Target: Polymerase nucleotidyl transferase domain-containing protein, from Thermoprotei: MSSWVKFRFSHLRRWKEYTEKVAKAVRDLEPNAEVYVIGGVAEDRITVLSDIDILIVIKRKLNNKERKRLRVEILLRAMDAYELPFDAPVEIHLENEDEAKRFFELSKKVIRIS
Starting antibody, heavy-chain and light-chain variable domains: VH: QVQLVQSGAEVKKPGASVKVSCKASGYNITNLVIHWVRQAPGQGLEYMGWIFLESGTTNYAQKFQGRVTMTRDTSISTVYMEVRRLRSDDTAVYYCATRYGKSQVWGQGTLVTVSS VL: DIVMTQSPSSLSASVGDRVTITCRASQNINKFLHWYQHEPGKAPKLLIYAASNLQGGVTSRFSGSGSGTDFTLTISTLQPEDFATYYCLQNEKLIHTFGGGTKVDIK

Here is the predicted structure of the unmutated complex.
Amino acid sequence: MSSWVKFRFSHLRRWKEYTEKVAKAVRDLEPNAEVYVIGGVAEDRITVLSDIDILIVIKRKLNNKERKRLRVEILLRAMDAYELPFDAPVEIHLENEDEAKRFFELSKKVIRIS
Amino acid sequence: QVQLVQSGAEVKKPGASVKVSCKASGYNITNLVIHWVRQAPGQGLEYMGWIFLESGTTNYAQKFQGRVTMTRDTSISTVYMEVRRLRSDDTAVYYCATRYGKSQVWGQGTLVTVSS
Amino acid sequence: DIVMTQSPSSLSASVGDRVTITCRASQNINKFLHWYQHEPGKAPKLLIYAASNLQGGVTSRFSGSGSGTDFTLTISTLQPEDFATYYCLQNEKLIHTFGGGTKVDIK
């Protein structure tokens, strides 16, 4: 009975597919935004506990309420139109350009998706 | 492999409130958005709104603004949908669902009957 | 909220018929339109997502087309199990809306 481990890795090995689905959703909603893979996936240090961390750099200012709604809207679009599994271990980091600087500074490697 | 299990049927009087629960189970439900839909007898499907389990962020259809409140308890992976000031035309089967695209999951439905 | 106008509201058809159901959106919803089959007492069943994609496990007799404001569900060769009510749903906006439904009855 290693079904949790099998579940985790069945998704994690599909990270390229999943990040492309999120990128499609982002293009629909924020066409000027940039999408990156960061964290353990980008740095080739995936474990069973890893998430697929996706950094989305938006080119406009959002208040906190708009940010929370946009994050859900991106997830819903990716899931409903582009077949992202809702149980995939994706974590979306929605940041403006200034906020994104810390991710680039702290990361050994990032992978640009769009 | 996500499952949604709803609370049981309820009978209420006009003017009361009802709170229906929807419990999610699965290996990863952090990104789960729960949609609520109802169907009154002899009527079509009616969208009520959604709640994001992780943050509790909600969005309500215009018809239900001010009468419906959705909440969640992340410790037990459960969302709640409450309808206040019930009327007889709120009699319906209420469903929770995860999504409307590929890989959808629906709860079993909860009959709420509003009668004197 | 986006209004979805579904037509016809009902139709009568025989097994073997080609059935066509339409939905019109009150504004551009691109391809973000989904089709459901519904039998009373059961949860709705997704048939077509994002206008034209067949849901896994759904017979290829069902197909969808359209974008923007006008969308069509087609049942190529109606079968006895297809007598049900069909709904479109848009999710282009965060507030989703259903069409009024089309009841498909046996002639």
């Amino acid at each position: 009975m290693s079904s949790w481990v099998k579940f985790r890795f069945s998704h994690l090995r599909r990270w390229k597919e999943y990040t492309e689905k999120v990128a499609k959703a982002v293009r629909d909603l924020e066409p000027n935004a940039e999408v990156y893979v960061i964290g353990g996936v980008a740095e080739d240090r995936i474990t069973v506990l890893s998430d697929i961390d996706i950094l989305i750099v938006i080119k406009r200012k959002l208040n906190n309420k708009e940010r929370k709604r946009l994050r859900v809207e991106i997830l819903l679009r990716a899931m409903d139109a582009y077949e992202l599994p809702f149980d995939a271990p994706v974590e979306i980091h929605l940041e403006n350009e200034d906020e994104a600087k810390r991710f680039f500074e702290l990361s050994k490697k990032v992978i640009r998706i769009s | 492999q996500v499952q949604l299990v709803q609370s049981g049927a309820e009978v209420k009087k006009p003017g009361a409130s009802v709170k229906v629960s929807c419990k999610a189970s699965g290996y990863n439900i952090t990104n789960l958005v729960i949609h609520w839909v109802r169907q009154a007898p002899g009527q079509g499907l009616e969208y009520m709104g959604w709640i994001f389990l992780e943050s509790g962020t909600t969005n309500y259809a215009q018809k239900f603004q001010g009468r419906v409140t959705m909440t969640r308890d992340t410790s037990i992976s459960t969302v709640y949908m409450e309808v206040r000031r019930l009327r007889s035309d709120d009699t319906a089967v209420y469903y929770c669902a995860t999504r409307y695209g590929k890989s959808q999951v629906w709860g079993q439905g909860t009959l709420v009957t509003v009668s004197s | 909220d986006i209004v979805m106008t579904q037509s016809p509201s009902s139709l009568s058809a025989s097994v073997g018929d080609r059935v066509t159901i339409t939905c019109r959106a009150s504004q551009n919803i691109n391809k973000f339109l989904h089709w459901y089959q519904h039998e009373p007492g059961k949860a709705p069943k997704l048939l077509i997502y994002a206008a034209s994609n067949l849901q896994g496990g759904v017979t290829s007799r069902f197909s969808g087309s359209g974008s923007g404001t006008d969308f069509t569900l087609t049942i190529s060769t109606l079968q006895p199990e297809d007598f049900a009510t069909y709904y479109c749903l848009q999710n282009e906006k965060l507030i989703h809306t259903f069409g009024g439904g089309t009841k498909v009855d046996i002639k």
Both the interfaces and their effects on binding are computed, by scoring complexes that a model generated; nothing here was measured. Residues are numbered sequentially along each chain.

Problem: In the starting design, heavy-chain Ser103 sits in the third heavy-chain loop (CDR-H3) and only grazes the target's Phe86. The substitution is S103R, which swaps a small polar side chain for a long, positively charged one. What happens to binding?

Solution: S103R is predicted to weaken binding greatly, so the starting design remains the best design so far. Arg103 finds no lasting partner on the target, and heavy-chain Asn31 loses its packing on Leu75 and its hydrogen bond to the backbone of Val90. Probably the long charged chain costs more than it returns when nothing pairs with it.

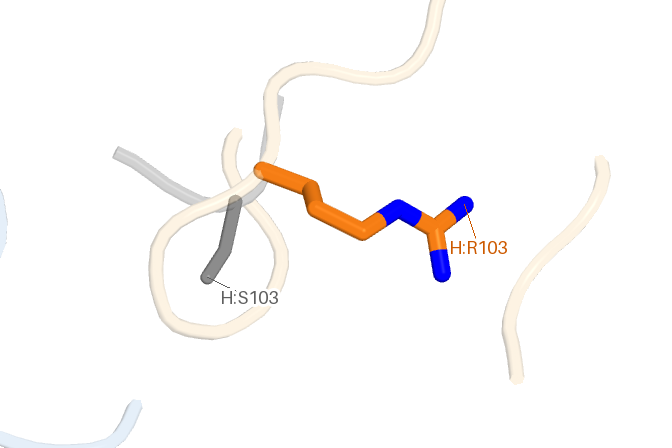
Heavy-chain S103R, with the old side chain in gray and the new one in orange; the old binder is laid onto the new pose, and no target residue (these would be blue) is close enough to be drawn. Throughout, dashed lines are the polar contacts of just the one model drawn; the discussion ignores those that don't recur across predictions.

Problem: Heavy-chain Tyr100, also in CDR-H3, makes only slight contact with the target's Asp80. The substitution is Y100S, trading a large aromatic ring for a small hydroxyl. Does the interface miss the ring?

Solution: It does not: the design is a better predicted binder and becomes the best design so far, carrying Ser100 forward. Ser100 packs against Met79, and neighboring Gly101 gains a backbone-to-backbone hydrogen bond with the same residue. A likely reason is that the smaller side chain lets the loop sit closer.

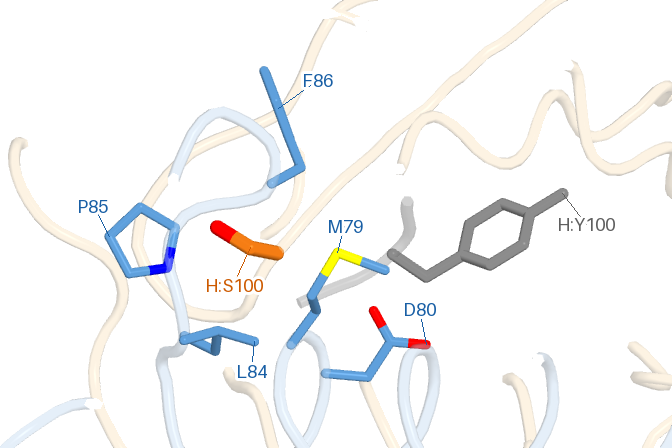
Heavy-chain Y100S near target residues Met79, Asp80, Leu84, Pro85 and Phe86, with the old binder laid onto the new pose.

Problem: S103R returns, now in a design that carries Ser100. As before, heavy-chain Ser103 barely reaches Phe86. Does the new background matter?

Solution: This time S103R is predicted to strengthen binding, and Arg103 joins Ser100 in the best design so far. Arg103 packs on Phe86 and forms a salt bridge with Asp87, while Ser100 hydrogen-bonds to the backbone of Leu84. Heavy-chain Arg99 gives up a salt bridge with Asp80, and Lys102 its packing on Glu83. The pairing of opposite charges plausibly explains the gain, and it seems to depend on what occupies position 100.

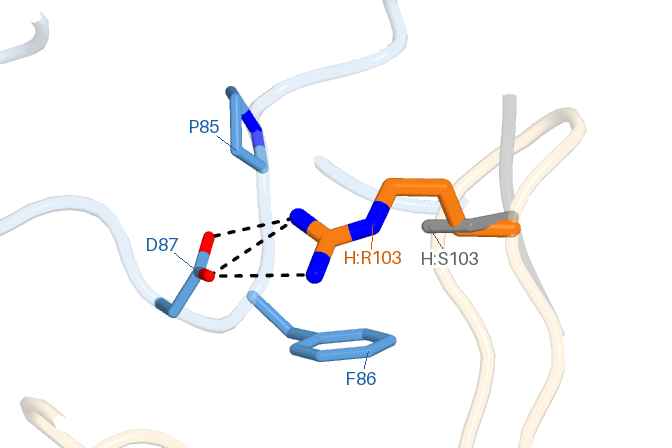
Heavy-chain S103R near target residues Pro85, Phe86 and Asp87.

Problem: Heavy-chain Thr57, in the second heavy-chain loop (CDR-H2), packs on the target's Val72. The substitution is T57Q, giving a longer side chain with an amide. Is the extra reach useful?

Solution: The design is expected to be a weaker binder, and Thr57 stays. Gln57 does reach Lys68, packing on it and hydrogen-bonding to its backbone. But Thr58 loses its backbone hydrogen bond to Arg69, and Ser100 its contacts with Met79 and Leu84. The new polar contact probably doesn't repay those losses.

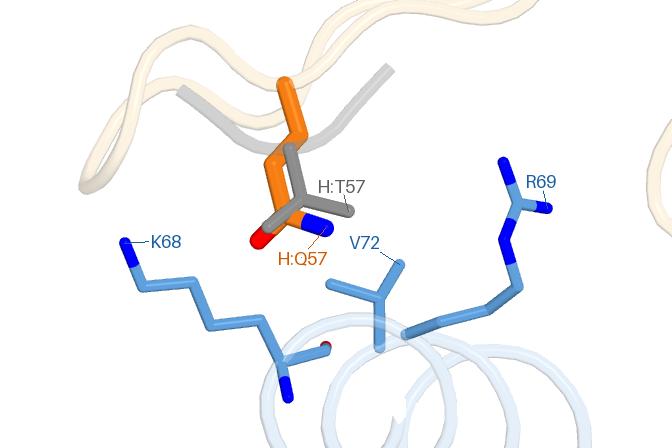
Heavy-chain T57Q near target residues Lys68, Arg69 and Val72.

Problem: Heavy-chain Ser100 now packs on Met79, Pro85 and Phe86 and hydrogen-bonds to the backbone of Leu84. The substitution is S100E, adding length and a negative charge. Can this spot take it?

Solution: S100E is predicted to diminish binding by a wide margin, so Ser100 is kept. Glu100 touches only Phe86. Arg99 regains a salt bridge with Asp80, yet heavy-chain Asn28 loses its contacts with Asp87. The likely trouble is a larger, charged group placed where a small one had settled among mostly nonpolar side chains.

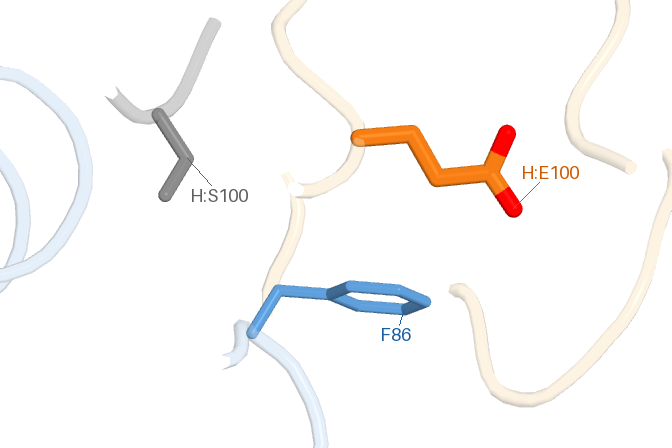
Heavy-chain S100E near target residue Phe86, with the old binder laid onto the new pose.

Problem: Heavy-chain Phe52, in CDR-H2, packs on the target's Val72 and Leu75. The substitution is F52I: still greasy, but smaller and no longer aromatic. Is greasiness enough?

Solution: Apparently not, as this design is a far poorer predicted binder and Phe52 stays. Ile52 keeps Val72 but drops Leu75. The salt bridge from heavy-chain Glu54 to Arg71 and the backbone hydrogen bond from Thr58 to Arg69 vanish as well. Isoleucine is probably too small to cover the same surface.

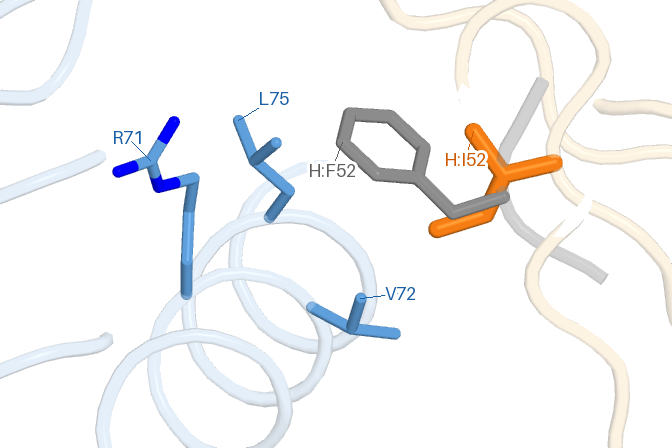
Heavy-chain F52I near target residues Arg71, Val72 and Leu75.

Problem: Heavy-chain Arg103 packs on Phe86 and forms a salt bridge with Asp87. The substitution is R103Y, which removes the charge and adds an aromatic ring. How much is the salt bridge worth?

Solution: Predicted binding is about the same, so the best design so far keeps Arg103. Tyr103 still packs on Phe86 but no longer pairs with Asp87. Contact between aromatic rings may make up for the lost charge pairing.

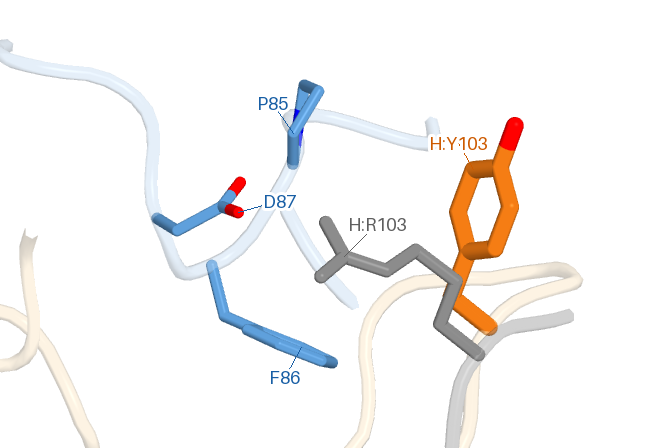
Heavy-chain R103Y near target residues Pro85, Phe86 and Asp87.

Problem: Heavy-chain Val33, in the first heavy-chain loop (CDR-H1), packs on the target's Leu76. The substitution is V33Q, longer and polar. Would more reach help here?

Solution: V33Q is predicted to weaken binding, and Val33 remains. Gln33 actually touches more, packing on both Leu76 and Met79. Those neighbors are nonpolar, though, and burying an amide against them likely costs more than the added contact gives.

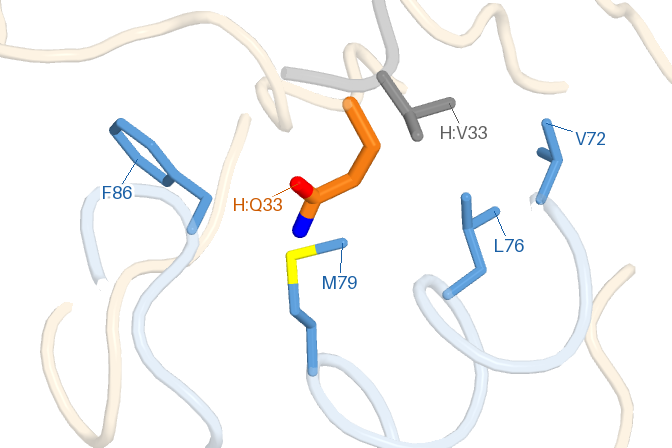
Heavy-chain V33Q near target residues Val72, Leu76, Met79 and Phe86.

Problem: Back to heavy-chain Ser100, with its packing on Met79, Pro85 and Phe86 and its hydrogen bond to the backbone of Leu84. The substitution is S100I, bulkier and fully nonpolar. Does a greasy side chain suit these neighbors better?

Solution: The design is expected to be a much weaker binder, so Ser100 holds its place. Ile100 packs only on Phe86 and cannot make the hydrogen bond to Leu84. Heavy-chain Tyr27 also loses its hydrogen bond to Ser3 and its packing on Trp4. Since Glu100 lost out too, size looks like a shared problem.

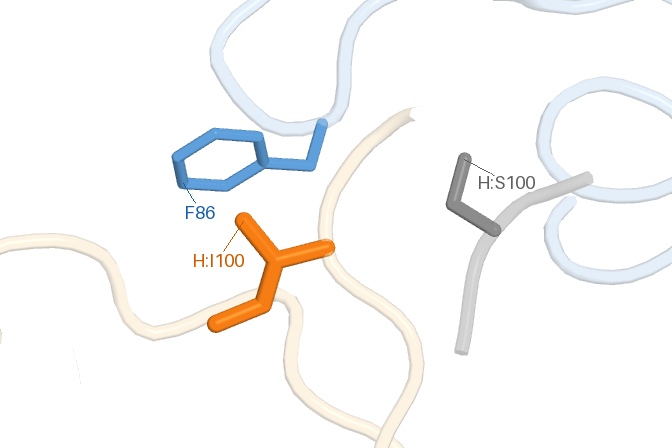
Heavy-chain S100I near target residue Phe86, with the old binder laid onto the new pose.

Problem: Heavy-chain Asn28, in CDR-H1, packs on Phe7 and Asp87 and hydrogen-bonds to the backbone of Asp87 and Ala88. The substitution is N28M, a flexible nonpolar chain. Can packing replace hydrogen bonds?

Solution: Not in this prediction: N28M makes a poorer predicted binder, and Asn28 stays. Met28 hardly meets Asp87, and both hydrogen bonds are gone, as methionine's side chain has no amide to form them. Ser100 and Arg103 lose contacts too.

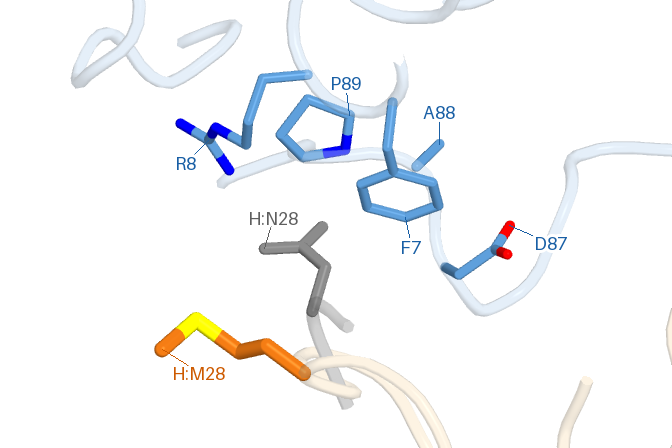
Heavy-chain N28M near target residues Phe7, Arg8, Asp87, Ala88 and Pro89.

Problem: Heavy-chain Ser100, with the same contacts as before, is changed once more. The substitution is S100K, long and positively charged. Does reversing the charge tried with glutamate change the answer?

Solution: S100K is predicted to diminish binding greatly, and Ser100 is retained. Lys100 packs only on Phe86, the hydrogen bond to Leu84 is lost, and the whole binding pose shifts, so the loss can't be pinned on one contact. Bulk, rather than the sign of the charge, is the simplest reading.

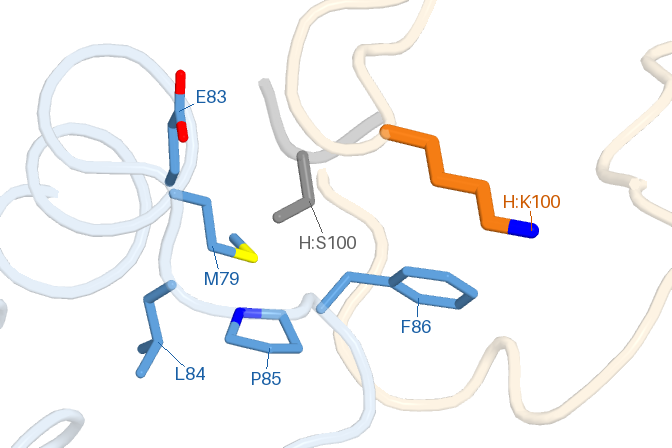
Heavy-chain S100K near target residues Met79, Glu83, Leu84, Pro85 and Phe86.

Problem: Heavy-chain Trp50, in CDR-H2, packs on the target's Val72 and Leu76. The substitution is W50I, a much smaller nonpolar side chain. Can it hold the same ground?

Solution: Binding is predicted to weaken severely, so Trp50 stays. Ile50 keeps Leu76 but loses Val72, and the Glu54 salt bridge with Arg71 and the Thr58 hydrogen bond to Arg69 go with it. The lost breadth of the tryptophan ring is the probable cause.

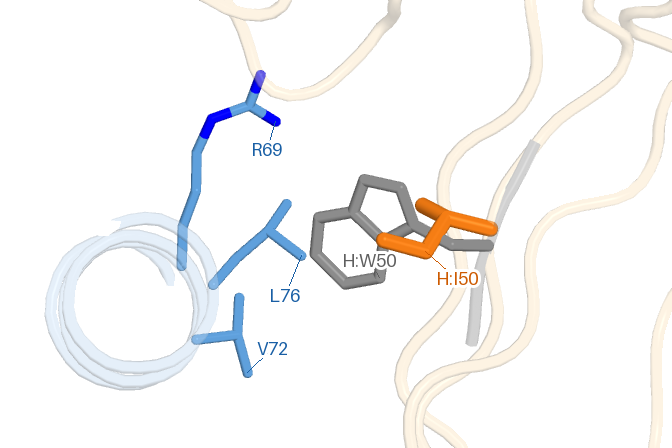
Heavy-chain W50I near target residues Arg69, Val72 and Leu76.

Problem: Heavy-chain Asn28 still packs on Phe7 and Asp87 and hydrogen-bonds to the backbone of Asp87 and Ala88. The substitution is N28W, a large aromatic side chain. Would it do better beside Phe7?

Solution: The design is expected to be a weaker binder, leaving Asn28 in place. Trp28 packs on Ser3, Trp4 and Phe7, and Thr30 picks up hydrogen bonds to the backbone of Phe86 and Ala88. Still, Asn28's own hydrogen bonds disappear, and Ser100 loses Met79 and Leu84. More aromatic contact seems not to compensate.

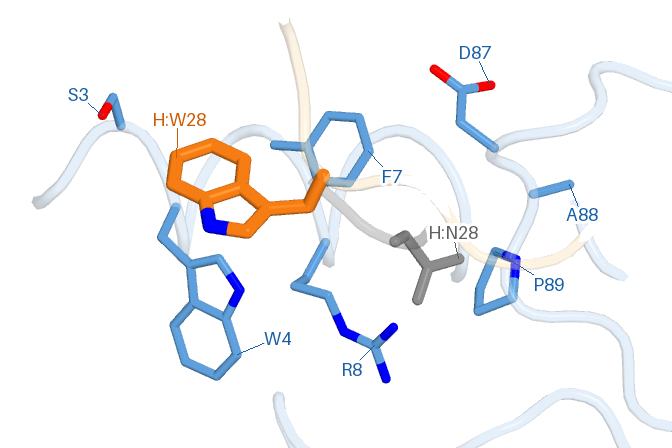
Heavy-chain N28W near target residues Ser3, Trp4, Phe7, Arg8, Asp87, Ala88 and Pro89.

Problem: Heavy-chain Arg99, in CDR-H3, lies at the edge of contact with Met79, Asp80 and Phe86. The substitution is R99Y, replacing a positive charge with an aromatic ring. Does so marginal a position matter?

Solution: R99Y is predicted to boost binding, and Tyr99 enters the best design so far alongside Ser100 and Arg103. The contacts don't explain why. Tyr99 grazes the same three residues, while Ser100 loses Pro85 and Gly101 its backbone hydrogen bond with Met79.

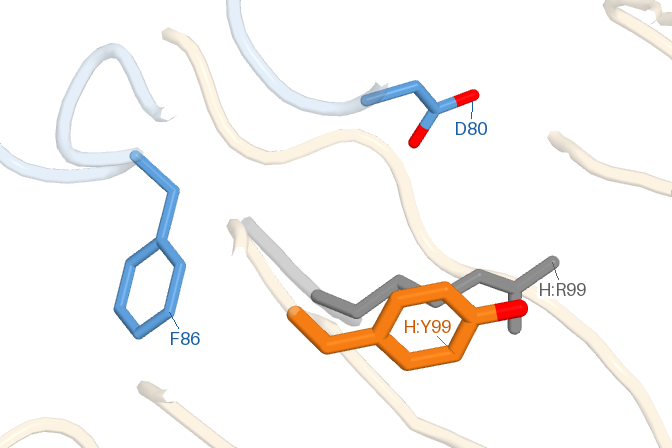
Heavy-chain R99Y near target residues Asp80 and Phe86.

Problem: Light-chain Phe32, in the first light-chain loop (CDR-L1), packs on the target's Ala81. The substitution is F32L, nonpolar but not aromatic. Is the ring needed?

Solution: Predicted binding hardly changes, so Phe32 is kept. Leu32 also packs on Ala81, although light-chain Asn91 loses its hydrogen bond to the backbone of Asp80. Against a residue as small as alanine, either nonpolar side chain probably serves.

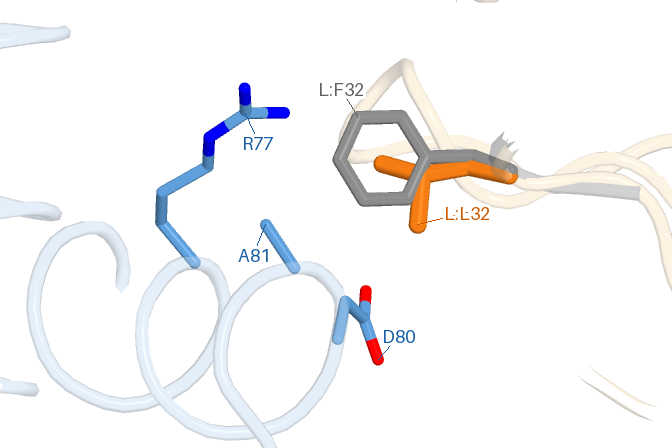
Light-chain F32L near target residues Arg77, Asp80 and Ala81.

The best design overall carries heavy-chain Y100S, S103R and R99Y, and is predicted to bind far better than the starting design: VH: QVQLVQSGAEVKKPGASVKVSCKASGYNITNLVIHWVRQAPGQGLEYMGWIFLESGTTNYAQKFQGRVTMTRDTSISTVYMEVRRLRSDDTAVYYCATYSGKRQVWGQGTLVTVSS VL: DIVMTQSPSSLSASVGDRVTITCRASQNINKFLHWYQHEPGKAPKLLIYAASNLQGGVTSRFSGSGSGTDFTLTISTLQPEDFATYYCLQNEKLIHTFGGGTKVDIK

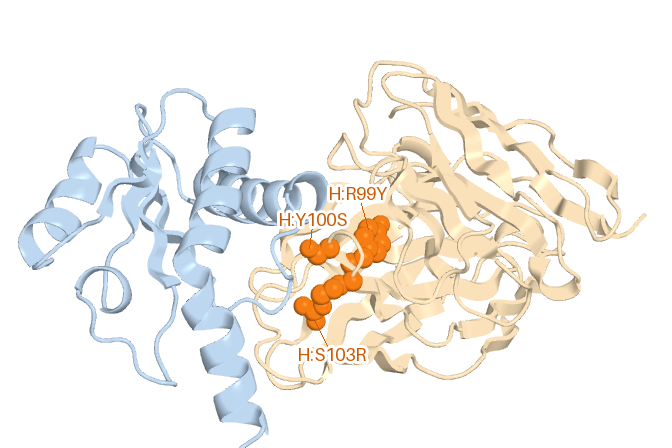
The whole final complex, with the target in pale blue, the binder in pale orange and the side chains that differ from the start as orange spheres.

What do the predictions favor against this target? On the helix surface around Val72, Leu75 and Leu76, they favor broad aromatic side chains at heavy-chain 50 and 52, and compact nonpolar or modest ones at 33 and 57; shrinking the first pair or lengthening the second loses ground. Beside the loop from Leu84 to Ala88, they favor a small serine at heavy-chain 100, where tyrosine, glutamate, isoleucine and lysine all do worse, and an asparagine at 28 that can hydrogen-bond to the target's backbone. Position 103 suits arginine or tyrosine next to Phe86, but arginine helped only once Ser100 was present. Tyrosine at 99 is favored for reasons the contacts leave open, and light-chain 32 accepts either phenylalanine or leucine. The things to avoid are bulk at 100, a buried amide at 33, and trading Asn28's hydrogen bonds for greasy contact.